# Substitutions in a minibinder for a protein adenylyltransferase

The starting design is an 80-residue helical minibinder with no reliably predicted position on its target, a protein adenylyltransferase. All structures and binding effects described here are computed, and none has been measured.

Target sequence: MLTREKIIQKLREELPFLKKEFGVKSIGIFGSYTKGTQSKDSDIDLIIEFEKPIGLAFMDLASYVEELLGKKVDILTPEGIKSIRVNKIAKDIKKSVIYV

Starting design: MEERRRRRYRRRIREYLEEIRELKREIEELGEVPDDEDTASIKAFIAYFFGEKLDTDDPDEMIEFLDRIIEKLERILEKL

Folding the sequences together gives this model.
Amino acid sequence: MLTREKIIQKLREELPFLKKEFGVKSIGIFGSYTKGTQSKDSDIDLIIEFEKPIGLAFMDLASYVEELLGKKVDILTPEGIKSIRVNKIAKDIKKSVIYV
Amino acid sequence: MEERRRRRYRRRIREYLEEIRELKREIEELGEVPDDEDTASIKAFIAYFFGEKLDTDDPDEMIEFLDRIIEKLERILEKL
């Protein structure tokens, strides 16, 4: 069963590659997998910051991480979170984030 | 190998187009820009795929922005 600890371990092992190949500045997880409420069908929620826009490589990153983790991922950014005006939603995300 | 990669690109771009079109329809029906995680995810995609941002609460401005993004994505699909 894929756990929070396994996800973090896999991402941590790949972080140098992700930084080099995709310009990843930081990566974290949030949502059900950090709260322990995930089901087998739960997508993995990721928060990723990039050094600069990466264009089509964004699609390669998403596919790479999905293959690495064996599950679909939903990618958010720190800037995207700042755009959420309902403070409760933004606060819940920020509270649950675990950076690799 | 290149053809499989292009097919994956087309599929994902079509998925984003569908999400963006749905957001546009939602704004048109509600008269306001939704303030939720799905909308934030779309904005994240646009920012890191195109380097474009729009910080507005105005539904008409957001619709115009999304229309430009839709056009850009459709042009990319034509070239893939």

Each new design is built from the best design so far and compared with it. Substitutions always refer to the binder.

## 1. Y9R/K43Y

Problem: What happens when Tyr9 in helix 1 becomes arginine and Lys43 in helix 2 becomes tyrosine?

Solution: Y9R/K43Y leaves computed binding about the same and is not kept. Arg9 lies against target Leu56 and forms a salt bridge with Asp60, while Tyr43 meets target Ser83. These plausible contacts do not explain the lack of gain.

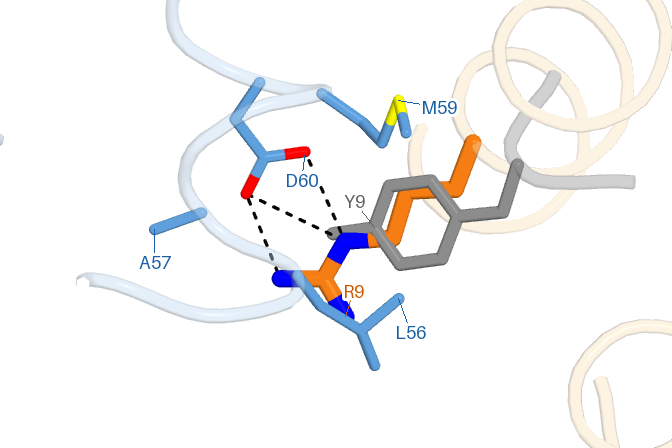
Y9R beside target Leu56, Met59 and Asp60, with the old side chain gray, the new one orange and target residues blue. Dashes in these pictures mark polar contacts in a single prediction; only those that persist from model to model count as bonds in the text.

## 2. E37W/F45I

Problem: How does helix 2 respond to tryptophan at 37 and isoleucine at 45?

Solution: E37W/F45I is disfavored by the calculation. An acid becomes a bulky ring and an aromatic side chain becomes a branched one, but neither design is placed reliably, so contacts offer no explanation.

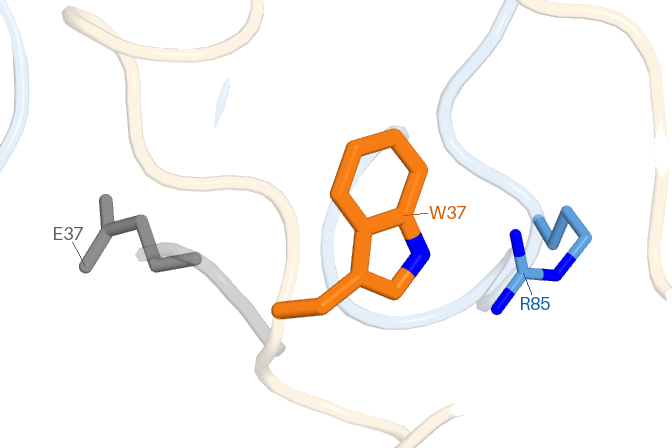
E37W near target Arg85, with the old binder laid onto the new pose.

## 3. S41K/A44L

Problem: Ser41 and Ala44 sit about a turn apart in helix 2. What if they become lysine and leucine?

Solution: Computed binding goes down with S41K/A44L. Both side chains grow, the binder still finds no definite position, and their separate effects are unknown.

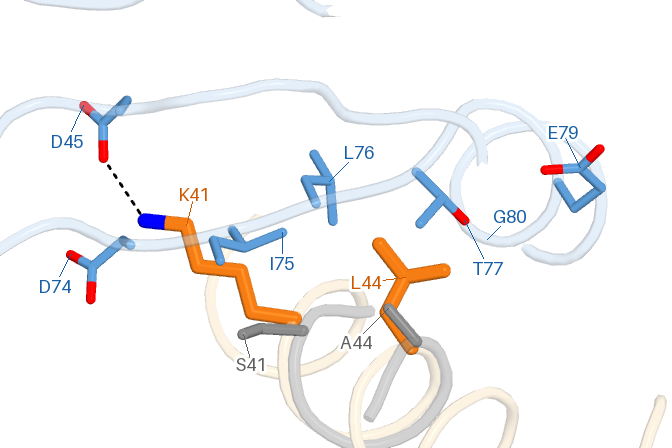
S41K/A44L with target Asp45, Asp74, Leu76 and Thr77.

## 4. S41R/T56S

Problem: What follows from arginine at 41 together with serine at loop position 56?

Solution: S41R/T56S is predicted to improve binding and becomes the best design so far. The binder now settles into a defined position, with Arg41 against Asp74 and Leu76 on a target strand. Ser56 makes no lasting contact, so the long arginine is the likelier contributor, although it is not tested alone.

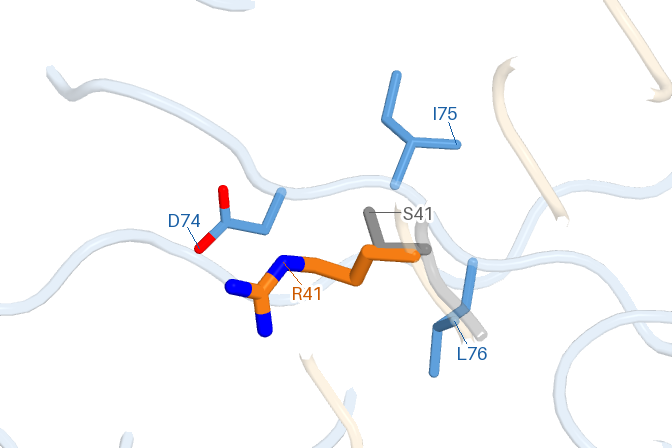
S41R beside target Asp74, Ile75 and Leu76.

## 5. R5M

Problem: How does the binder fare with methionine replacing Arg5 in helix 1?

Solution: R5M is predicted to impair binding. Arg5 forms a salt bridge with target Asp60, which neutral methionine cannot do, and the binder's placement becomes uncertain. The charge appears to matter at this stage.

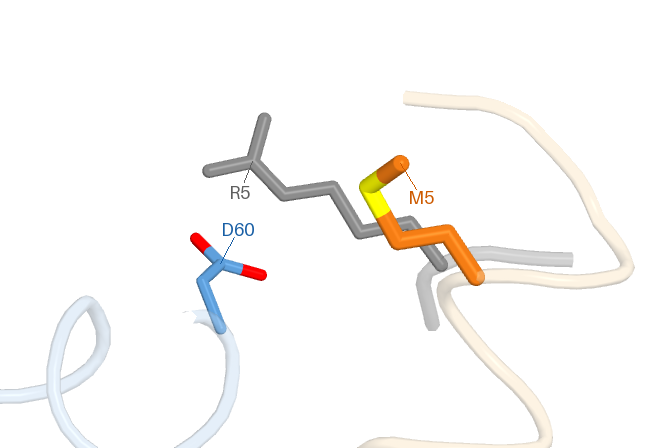
R5M beside target Asp60.

## 6. R5E

Problem: What does glutamate do at the same position?

Solution: The calculation disfavors R5E, and no clear binding mode remains. An acid replaces the partner of target Asp60 and may repel it. Loss of the salt bridge would account for both substitutions at position 5.

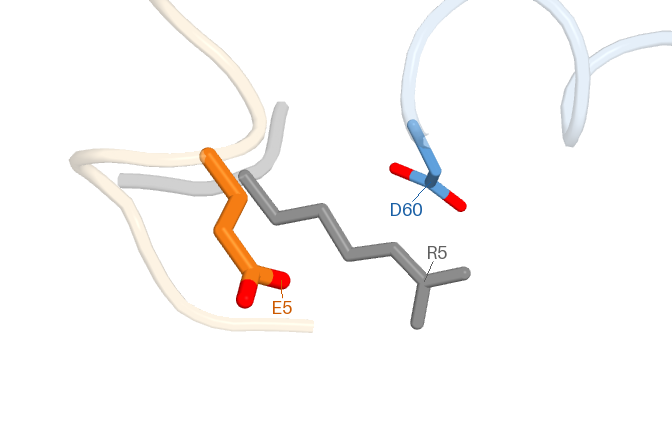
R5E beside target Asp60.

## 7. Y9W/G51M

Problem: What is the effect of tryptophan at 9 in helix 1 and methionine at loop position 51?

Solution: With Y9W/G51M, computed binding goes down and the docking becomes unreliable. Tyr9 rests on target Leu56, Met59 and Asp60 and hydrogen-bonds to Asp60, whereas Gly51 only grazes target Pro53. Tryptophan may fit the tyrosine's site poorly, but replacing a flexible glycine could also contribute.

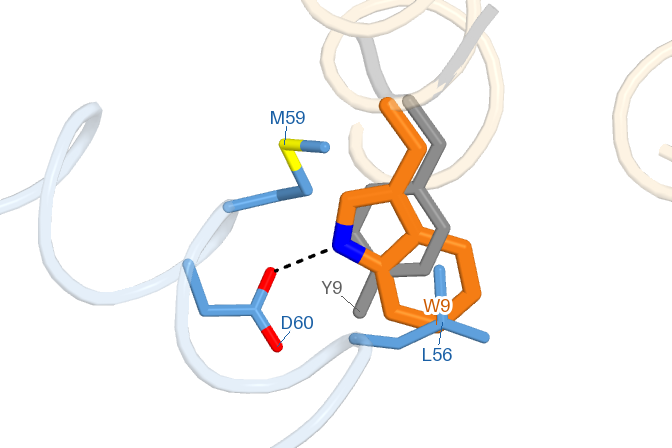
Y9W with target Leu56, Met59 and Asp60.

## 8. Y16L/D35L

Problem: What if leucine replaces both Tyr16 in helix 1 and Asp35 in the following loop?

Solution: Y16L/D35L is disfavored by the calculation, leaving no dependable pose. Tyr16 covers target Phe58 and Met59. Asp35 nestles against the target loop from Ile84 to Val86 and hydrogen-bonds to the backbone of Arg85 and Val86. A leucine side chain supplies neither a ring nor hydrogen bonds, so either loss could be responsible.

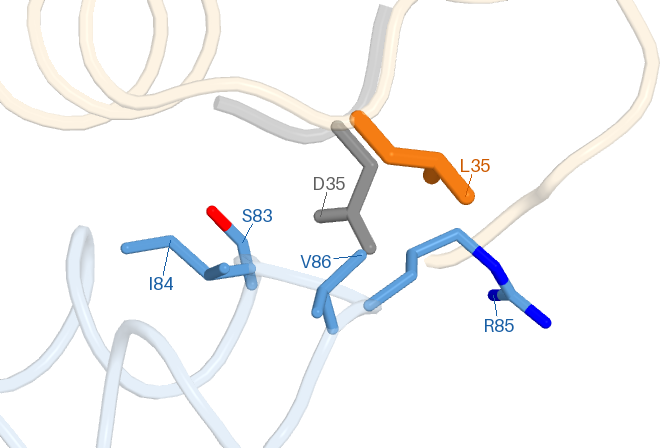
D35L beside target Ile84, Arg85 and Val86.

## 9. Y16F/R41S

Problem: How do phenylalanine at 16 and a return to serine at 41 compare with the best design so far?

Solution: Y16F/R41S lowers computed binding and unsettles the pose. Phenylalanine retains a ring like the one that meets target Phe58 and Met59, while serine lacks arginine's reach toward target Asp74 and Leu76. Taken with design 4, this points to position 41, without excluding a role for the tyrosine hydroxyl.

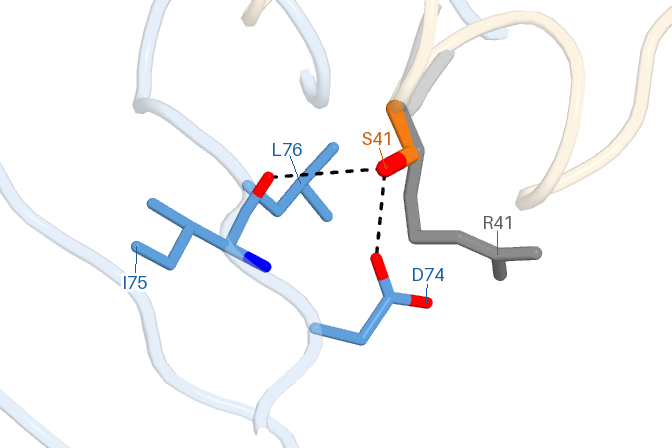
R41S with target Asp74, Ile75 and Leu76.

## 10. F49S

Problem: What comes of exchanging Phe49, late in helix 2, for serine?

Solution: F49S is predicted to impair binding. Phe49 presses against target Gly55, Leu56 and Met59, and its backbone hydrogen-bonds to that of Gly55. Serine could in principle keep the backbone bond, yet the placement becomes doubtful, suggesting that the ring's hydrophobic packing matters.

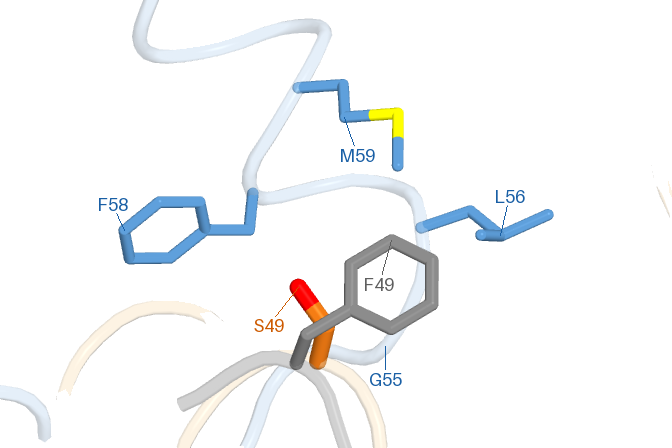
F49S among target Gly55, Leu56, Phe58 and Met59.

## 11. A44S

Problem: What comes of exchanging Ala44, in the middle of helix 2, for serine?

Solution: Computed binding goes up, making A44S part of the best design so far. Like alanine, Ser44 fits against target Leu76 and Thr77, but it adds hydrogen bonds to the backbone and side chain of Thr77. The hydroxyl seems to satisfy polar groups while adding little bulk.

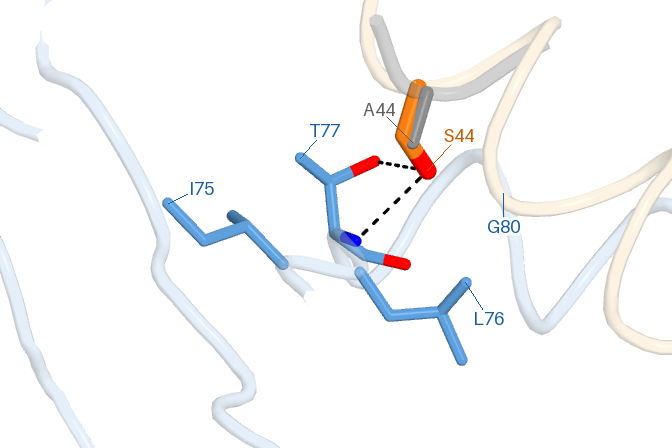
A44S beside target Leu76, Thr77 and Gly80.

## 12. K43S/S44T

Problem: How does helix 2 respond to serine at 43 and threonine at 44?

Solution: K43S/S44T is strongly disfavored by the calculation. Beforehand, Lys43 touches target Ser83 and Ser44 bonds to target Thr77; afterward, the binder has no clear position. Threonine keeps a hydroxyl, but its extra methyl may crowd the site. Shortening Lys43 may also play a part.

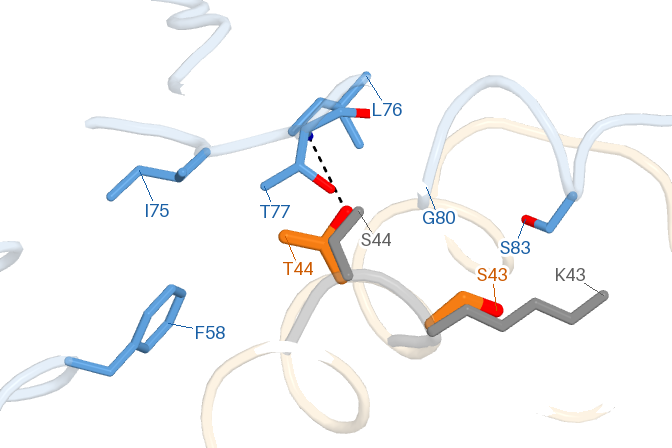
K43S/S44T with target Leu76, Thr77, Gly80 and Ser83.

## 13. R41Y

Problem: What does tyrosine do in place of Arg41?

Solution: Computed binding is essentially unchanged by R41Y, so arginine stays. Arg41 contacts target Asp74, while Tyr41 spans target Asp74, Ile75 and Leu76 and hydrogen-bonds to Asp45. Binder Ala47 also reaches target Glu79, and binder Glu37 no longer sits close to the like charge of Asp45. These apparent gains bring no clear benefit, but they suggest that size may matter more than charge at 41.

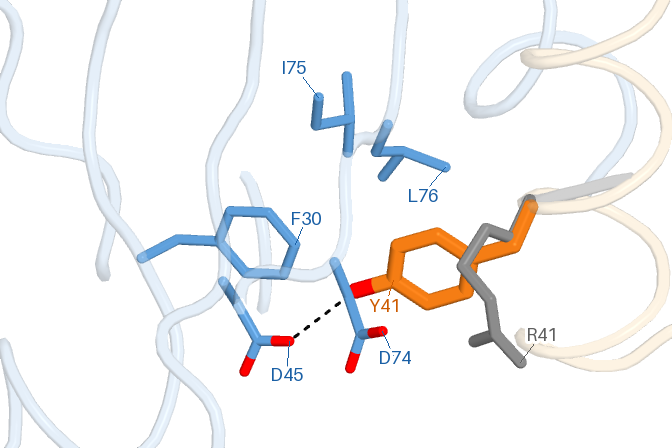
R41Y with target Asp45, Asp74, Ile75 and Leu76.

## 14. I13E/D35P

Problem: What happens with glutamate at 13 in helix 1 and proline at loop position 35?

Solution: Computed binding drops sharply with I13E/D35P, and no trustworthy pose survives. Ile13 only brushes target Leu56 and Met59, but glutamate would bring charge to that hydrophobic patch. Proline restricts the loop and lacks the carboxylate that Asp35 offers the backbone of target Arg85 and Val86. Either could explain the drop.

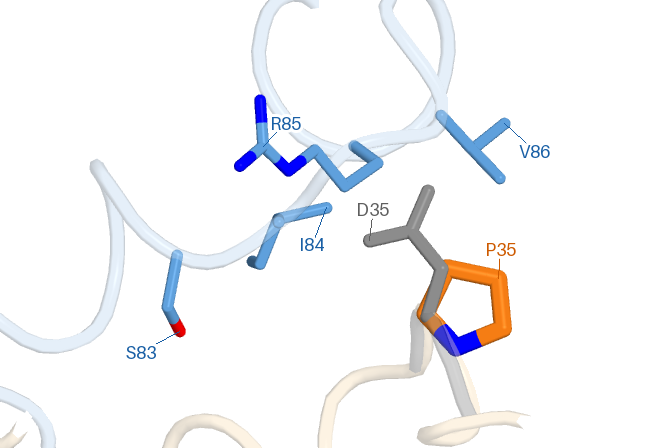
D35P beside target Ile84, Arg85 and Val86.

## 15. S44N

Problem: How does asparagine compare with serine at 44?

Solution: S44N is predicted to impair binding greatly. The fit of Ser44 against target Leu76 and Thr77 gives way to an uncertain placement. Asparagine can also form hydrogen bonds, so its larger size or different geometry is the probable obstacle.

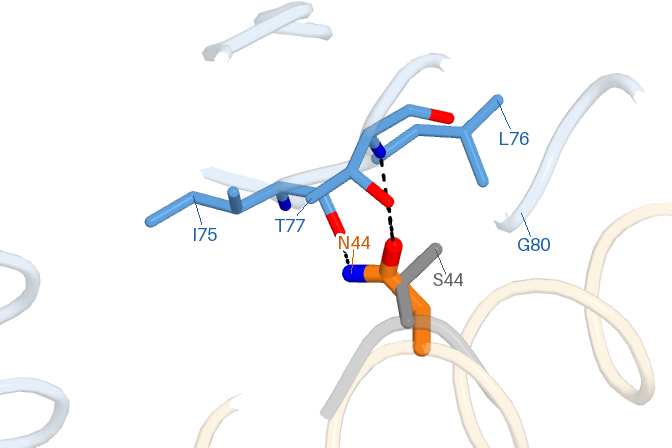
S44N with target Leu76, Thr77 and Gly80.

## 16. V33I/Y48A

Problem: What is the effect of isoleucine at loop position 33 and alanine at 48 in helix 2?

Solution: V33I/Y48A is strongly favored by the calculation and becomes the best design so far. Val33 skims target Arg85, while Ile33 has no persistent contact. Tyr48 lies against target Phe50 and Thr77; Ala48 meets Phe50 and Phe58 and keeps the backbone hydrogen bond with target Ile54.

Elsewhere, binder Arg8 gains a salt bridge with target Asp60 and binder Ala47 reaches target Glu79, while binder Ala40 leaves target Gly80. Removing the ring may let helix 2 seat better, although neither substitution is tested alone.

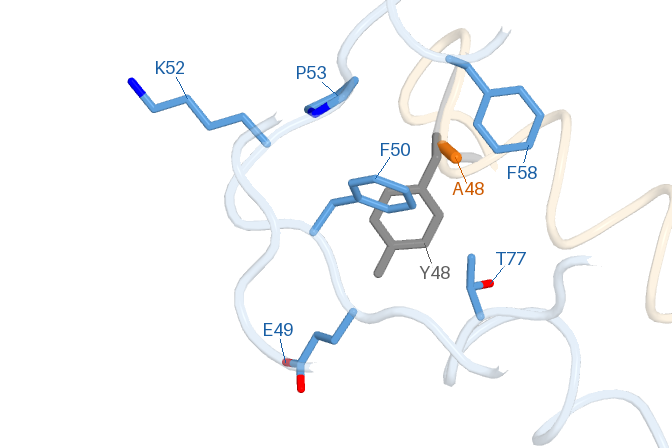
Y48A among target Phe50, Pro53, Phe58 and Thr77.

## 17. Y16W/S44L

Problem: What follows when Tyr16 becomes tryptophan and Ser44 becomes leucine?

Solution: Y16W/S44L sends computed binding far down, and the pose becomes ill-defined. Leucine removes the hydroxyl that bonds to target Thr77 and adds bulk, consistent with the other enlargements beyond serine at 44. Tryptophan may also disturb the contact of Tyr16 with target Phe58 and Met59.

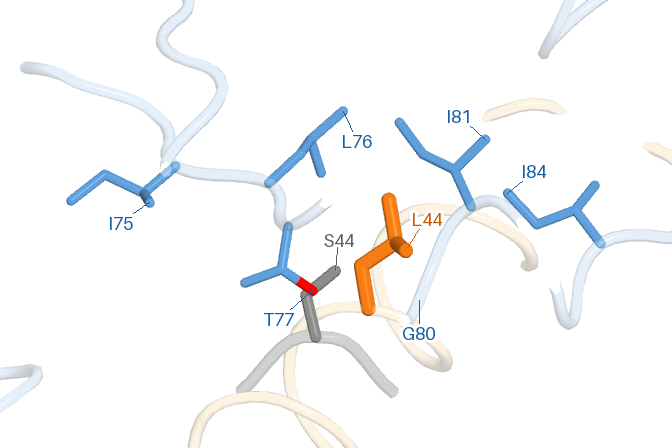
S44L with target Leu76, Thr77, Gly80 and Ile84.

## 18. G51F

Problem: How does the binder fare with phenylalanine replacing Gly51, in the loop after helix 2?

Solution: The calculation disfavors G51F. Glycine hardly reaches target Pro53, whereas Phe51 lies along target Phe50 through Pro53, and binder Leu80 gains contact with target Leu56. However, binder Arg12 loses its hydrogen bond to target Ser63, Arg41 its contact with target Asp74, and Lys53 its salt bridge with target Glu79. The new packing seems to shift the binder at the expense of other interactions.

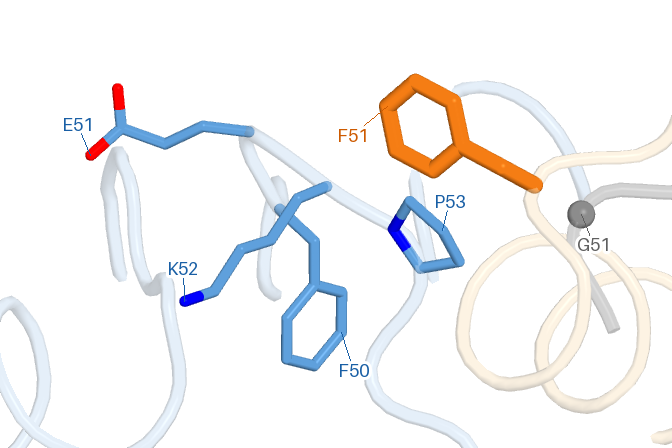
G51F beside target Phe50, Glu51, Lys52 and Pro53.

## What the predictions favor

The best design overall is design 16, which carries V33I/S41R/A44S/Y48A/T56S. Its computed binding is far better than that of the starting design, and its interface is predicted with confidence.

Final design: MEERRRRRYRRRIREYLEEIRELKREIEELGEIPDDEDTARIKSFIAAFFGEKLDSDDPDEMIEFLDRIIEKLERILEKL

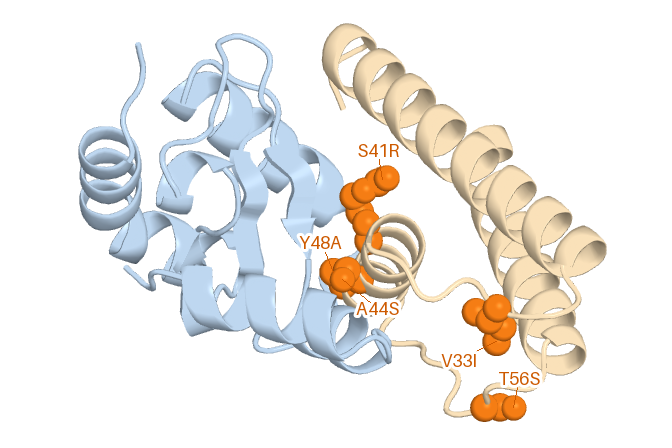
The final complex, with the target pale blue, the binder pale orange and side chains that differ from the start as orange spheres.

Along helix 2, the predictions favor serine at 44 for hydrogen bonds to target Thr77, the one gain traced to a single substitution. They also appear to favor a small side chain at 48, against target Phe50 and Phe58, and a large one at 41, where arginine and tyrosine serve about equally.

The target's hydrophobic patch of Leu56, Phe58 and Met59 is covered by binder Tyr9, Tyr16, Phe45 and Phe49, with the clearest evidence for a large hydrophobic side chain at 49. Around it, the modelled interface pairs charges: binder Arg8, Arg12, Lys53 and Asp57 meet target Asp60, Glu66, Glu79 and Arg85, respectively. Binder Asp35 holds the backbone of target Arg85 and Val86, although it is only ever replaced alongside another residue.

The predictions argue against anything larger than serine at 44, against removing the ring at 49 or the positive charge at 5, and against bulk at 51, where new local contacts come with losses elsewhere.